An antibody Fv against a DUF4242 domain

The binder covers a patch of helices, loops and strand edges on a DUF4242 domain-containing protein from Candidatus Curtissbacteria. Lysines and glutamates stud the helices, while the loops offer nonpolar side chains and exposed backbone.

Target: MPFFIGVHKFPQALSDEEIEGKWAKYKQSCATLGIKPVKLHYNGAKASAFCETEASSEEEVTKAHEAAGLTVDEVIETKAAAKI

Starting Fv: VH: QVQLVQSGAEVKKPGSSVKVSCKASGGTSNLPGFSWVRQAPGQGLEWMGGIYHYRGRANYAQKFQGRVTITADESTSTAYMELSSLRSEDTAVYYCARIHSGFVLTGFSVWGKGTTVTVSS VL: QSVLTQPPSVSAAPGQKVTISCSGSSSNVGFHDVSWYQQLPGTAPKLLIYDDSFRPSGIPDRFSGSKSGTSATLGITGLQTGDEADYYCGTVDVSGGIQLVFGGGTKLTVL

Every structure and every effect on binding here is computed, not measured. Numbering is sequential along each chain, and binder residues are marked heavy or light. Each round is compared with the baseline, the best design so far.

What does heavy Y54R + heavy H100N + light I98Y do? Predicted binding is reduced. In the baseline, heavy Y54 lies against target E74, heavy H100 grazes target P11, and light I98 rests on target E66. The variant cannot be placed reliably, so neither its contacts nor the substitution responsible can be identified.

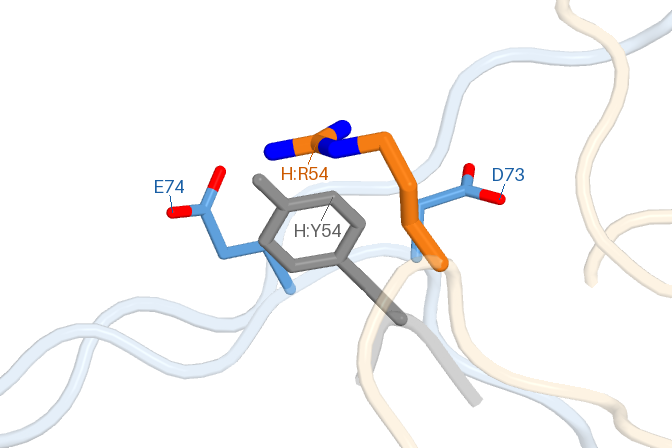
Heavy Y54R near target D73 and E74, overlaid on the earlier pose, with the old side chain gray, the new one orange and the target blue. Dashes in these pictures mark polar contacts in a single prediction; a bond that most other predictions lack is treated as absent in the text.

How does heavy Y54H + heavy V104L + heavy L105T fare? It reduces predicted binding, again with no dependable pose. In CDR-H3, heavy V104 only skims the target, but heavy L105 covers target G69, L70 and T71 and shares a backbone hydrogen bond with G69. A shorter, polar threonine might cover that loop less well, though the three substitutions cannot be separated.

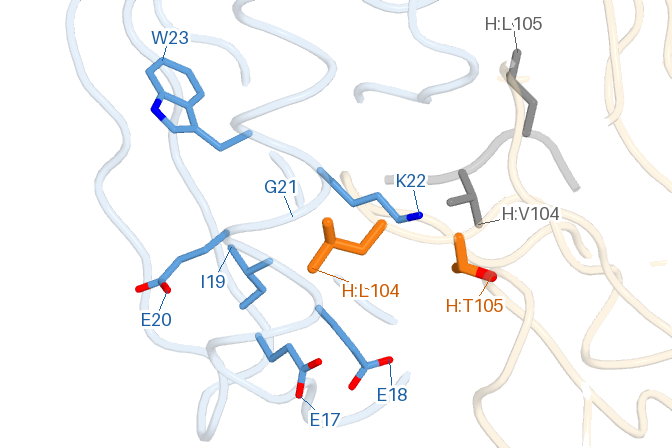
Heavy L105T and V104L, overlaid on the earlier pose, with target residues E17 to W23.

What about heavy L31Q + heavy Y52T + light D33N? Predicted binding is essentially unchanged, and the baseline stays. Heavy 31 makes no steady contact either way, and heavy 52 loses a faint touch on target T71 and V72. The neutral light N33 gives up the salt bridges to target K22 and K25, and heavy H53 lets go of target T62 and E66. New hydrogen bonds from heavy Y54 to target E58 and the V75 backbone may compensate.

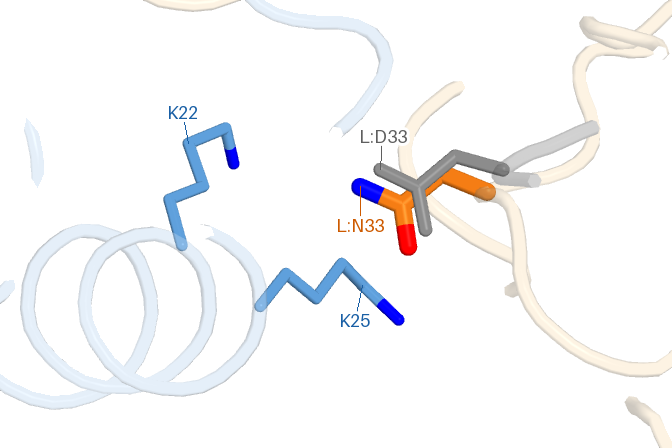
Light D33N beside target K22 and K25.

What happens with heavy P32L, in CDR-H1? Predicted binding stays about level, so it is not kept. Leucine lies against target D73, which proline only brushed, and heavy H100 gains a hydrogen bond to target Q12. However, heavy G102 loses its backbone bond to target H8, and heavy L105 leaves target T71. The gains and losses appear to cancel.

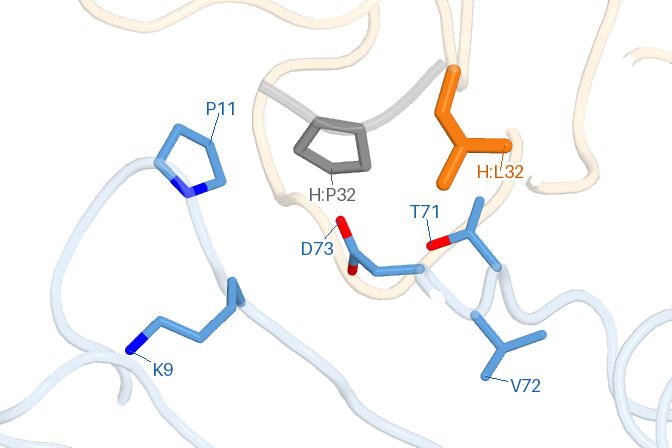
Heavy P32L with target K9, P11, T71, V72 and D73.

And light V94T, in CDR-L3? There is no real change in predicted binding, and the valine stays. Threonine settles against target A67, which valine hardly reached, but hydrogen bonds from heavy H53 to target E66 and from the light F31 backbone to target K25 disappear.

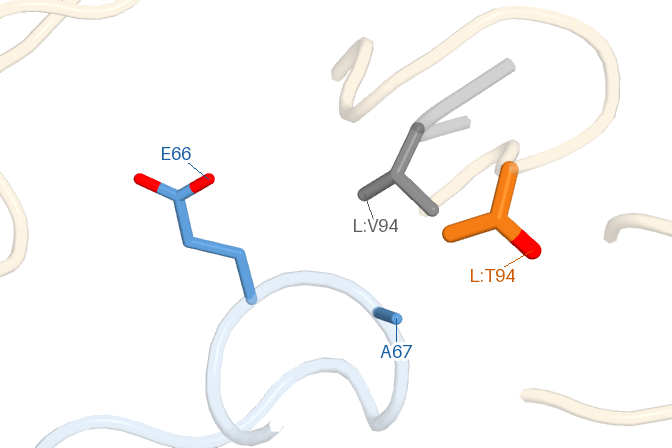
Light V94T near target E66 and A67.

What comes of heavy S101P + heavy F103M + heavy V104S, all in CDR-H3? Predicted binding is improved, and this becomes the baseline. Heavy F103 sat among target H8, F10, I19 and K22, whereas the methionine lies on target P11 and its backbone hydrogen-bonds to target T71. Heavy P101 and S104 touch only lightly, like their predecessors. Elsewhere, heavy R57 switches its salt bridge from target E66 to E59, heavy L105 reaches target E66, and light F31 meets target Q28. Proline may stiffen the loop while flexible methionine lets it reseat, but no single substitution can take the credit.

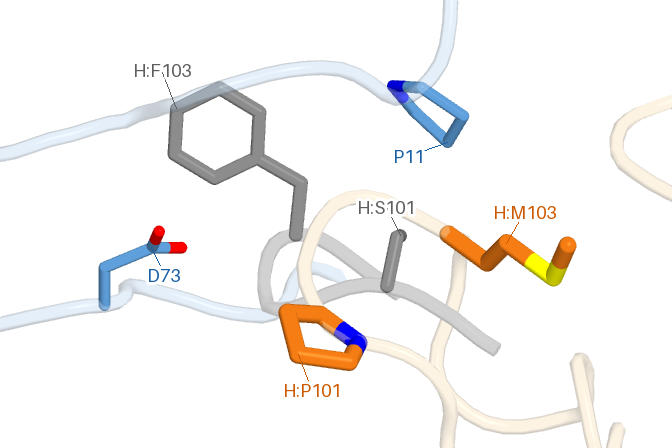
Heavy F103M and S101P near target P11 and D73, with the old binder overlaid on the new pose.

How does light I98W, in CDR-L3, compare? Predicted binding is reduced. Tryptophan keeps isoleucine's contact with target E66 and adds a hydrogen bond to its backbone, but heavy H53 loses its own bond to that glutamate. The large ring may crowd a spot that both chains share.

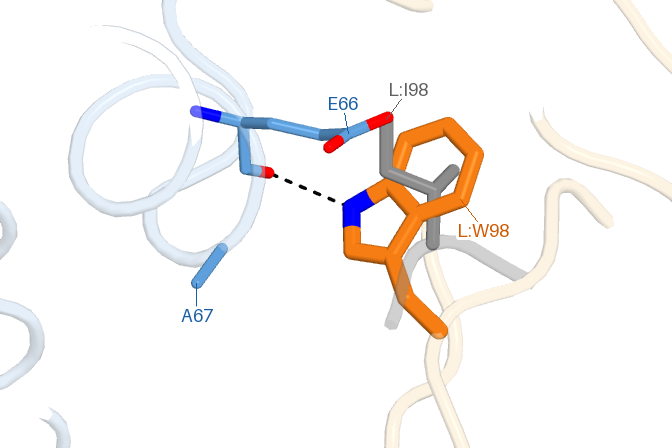
Light I98W beside target E66 and A67.

What does heavy H53L do in CDR-H2? It sharply reduces predicted binding. Leucine still rests on target T62 and E66, but it loses target V72 and cannot hydrogen-bond to E66 as histidine did. The polar ring seems to suit this acidic spot. Earlier rounds lost that bond at little net cost, however, so it may not be the whole explanation.

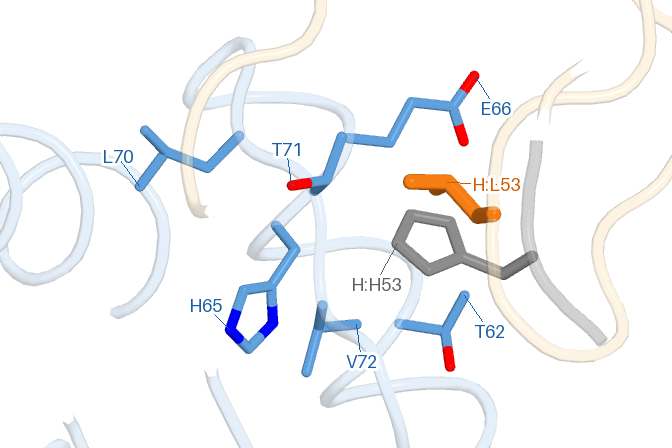
Heavy H53L with target T62, H65, E66, L70, T71 and V72.

What follows from light Y50F, in the framework? Predicted binding is reduced. Tyrosine lies on target P11 and hydrogen-bonds to target Q12, while phenylalanine merely leans on Q12. Only the hydroxyl is removed, so it probably helps hold the ring against this loop.

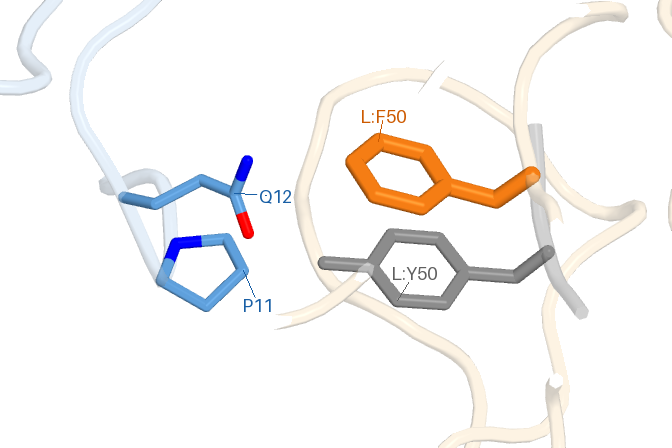
Light Y50F beside target P11 and Q12.

And light F54N, in CDR-L2? This reduces predicted binding too. The ring spread across target Q12, L14 and E18. Asparagine offers just a hydrogen bond to E18, and heavy H53 loses its bond to target E66. An exposed polar contact, competing with water, seems a poor trade for broad nonpolar cover.

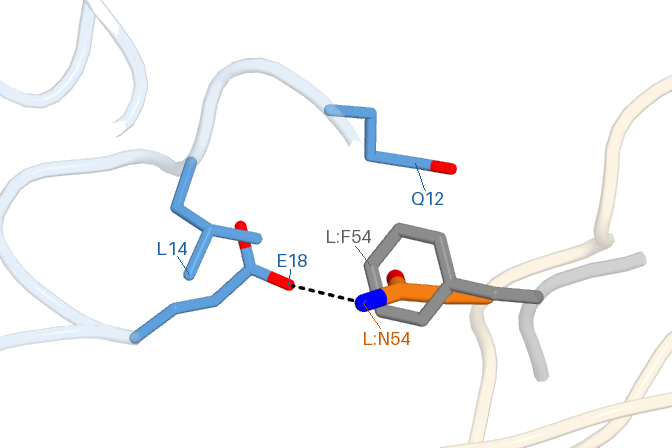
Light F54N with target Q12, L14 and E18.

What does light V94T do on the present baseline? Predicted binding is improved, and the substitution is kept. Valine has no steady contact here, while threonine again meets target A67. This time heavy N59 gains a hydrogen bond to target E66, although heavy H53 slips off target V72. The substitution made little difference before CDR-H3 changed, so its value appears to depend on its surroundings.

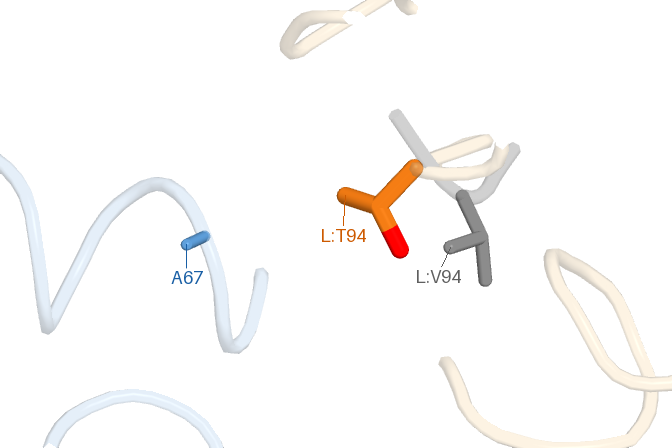
Light V94T beside target A67.

How does light D51E, in CDR-L2, fare? Predicted binding is greatly reduced. Glutamate keeps aspartate's salt bridge to target K22, but light D33 loses its bridge to target K25, and a new one from heavy R55 to target E58 does not make up the difference. The extra methylene may upset the spacing of the charges, though the contacts hardly explain so large a drop.

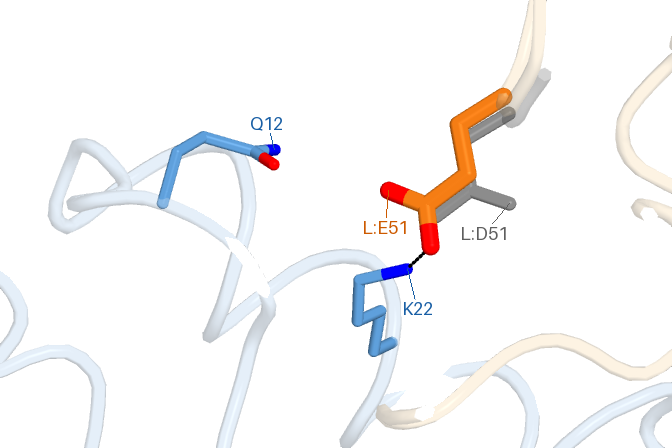
Light D51E with target Q12 and K22.

What about heavy S104N, in CDR-H3? The result is a large reduction in predicted binding. Both residues only graze target G69 and T71, so the contacts give no reason. Asparagine may alter the shape the loop prefers.

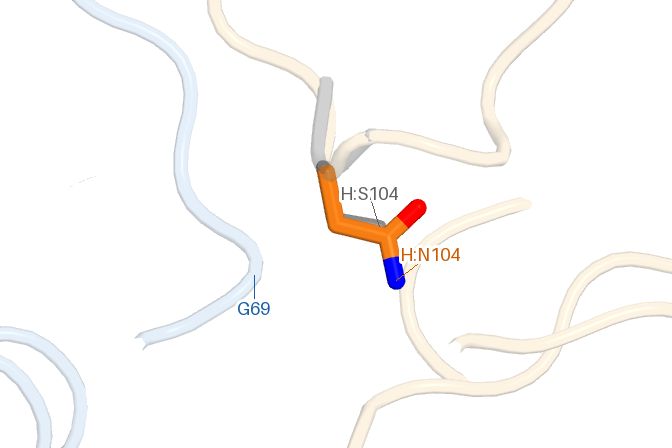
Heavy S104N near target G69.

What happens with heavy G102D, in the same loop? Predicted binding is strongly reduced, and no trustworthy pose emerges. Glycine sits close to target K9, F10, P11, T71 and D73. A side chain may not fit there, and a negative one could also be repelled by D73.

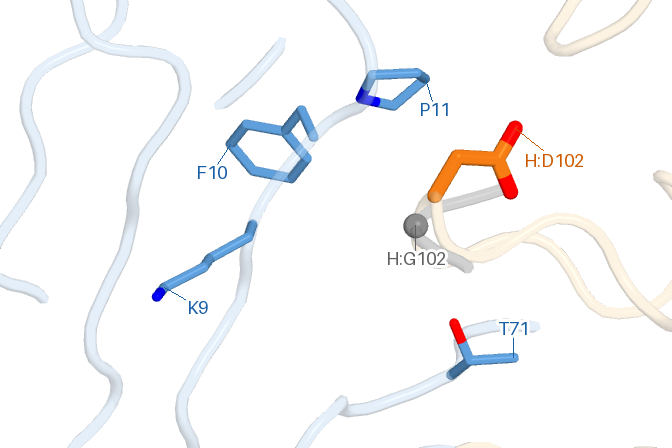
Heavy G102D, with target K9, F10, P11 and T71.

How does light I98V compare? It improves predicted binding and joins the baseline. Valine keeps isoleucine's contacts with target E66 and A67. Heavy Y52 now reaches E66, while heavy N59 loses its hydrogen bond there. Taken with the tryptophan result, this suggests that a compact side chain leaves the heavy chain room to settle.

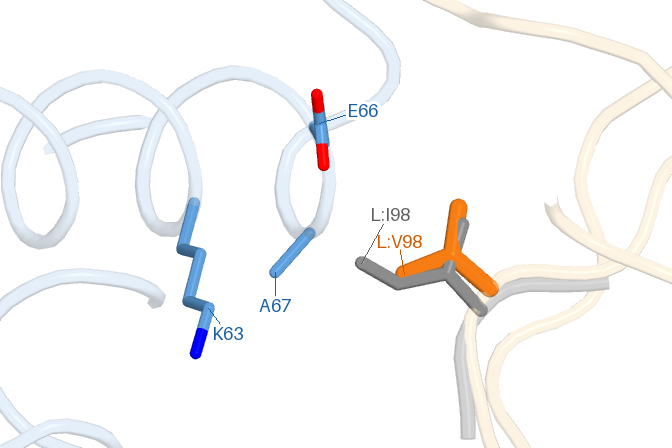
Light I98V with target K63, E66 and A67.

What does heavy L105Y do in CDR-H3? Predicted binding is much reduced. Tyrosine keeps leucine's contacts with target E66, G69 and L70, including the backbone bond to G69, and adds target T71. But the pose shifts: heavy Y52 leaves target E66, and heavy G102 loses its backbone bond to target T71. The ring probably fits only by displacing its neighbors.

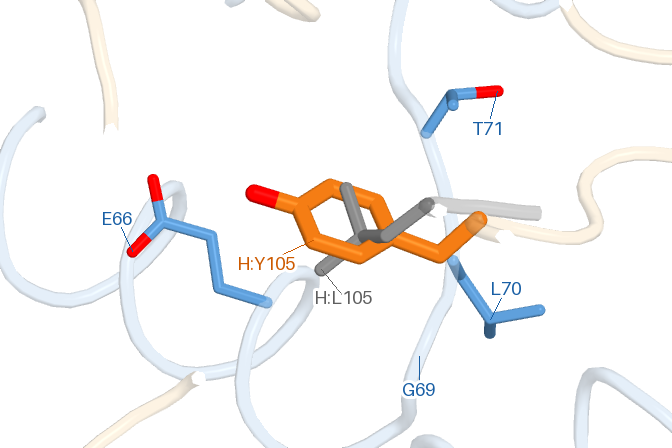
Heavy L105Y with target E66, G69, L70 and T71.

The best design carries heavy S101P + heavy F103M + heavy V104S + light V94T + light I98V. Its predicted binding is greatly improved over the start, and its interface is modelled with confidence.

Final Fv: VH: QVQLVQSGAEVKKPGSSVKVSCKASGGTSNLPGFSWVRQAPGQGLEWMGGIYHYRGRANYAQKFQGRVTITADESTSTAYMELSSLRSEDTAVYYCARIHPGMSLTGFSVWGKGTTVTVSS VL: QSVLTQPPSVSAAPGQKVTISCSGSSSNVGFHDVSWYQQLPGTAPKLLIYDDSFRPSGIPDRFSGSKSGTSATLGITGLQTGDEADYYCGTVDTSGGVQLVFGGGTKLTVL

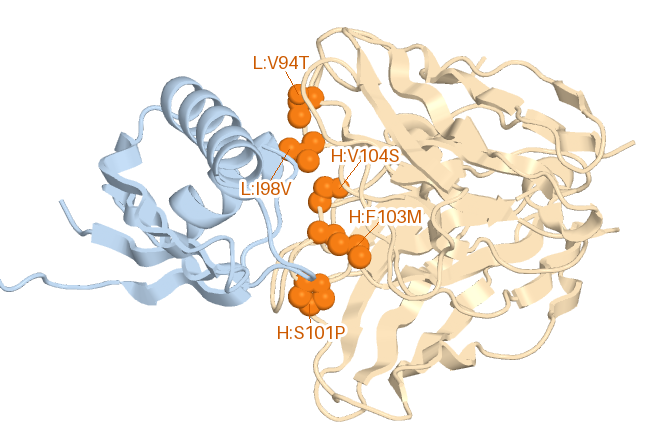
The final complex, with the target pale blue, the binder pale orange and the side chains that differ from the start as orange spheres.

What, then, does this target want? The predictions favor a CDR-H3 that lays its backbone along target G69 and T71, with glycine at heavy 102, leucine at heavy 105, and proline, methionine and serine as a set at heavy 101, 103 and 104. Around target E66 and A67, they favor a hydrogen-bonding histidine at heavy 53, alongside heavy Y52 and R57, with a compact valine at light 98 and, given this CDR-H3, threonine at light 94.

Target K22 and K25 pair with short acidic side chains at light 51 and 33, though the evidence for needing light D33 is weaker. The stretch from target P11 to E18 is best covered by aromatic rings, tyrosine with its hydroxyl at light 50 and phenylalanine at light 54. The predictions argue against extra bulk at light 98 or heavy 105, aspartate at heavy 102, asparagine at heavy 104, a longer acid at light 51, and swapping the ring at heavy 53 for leucine or the one at light 54 for asparagine.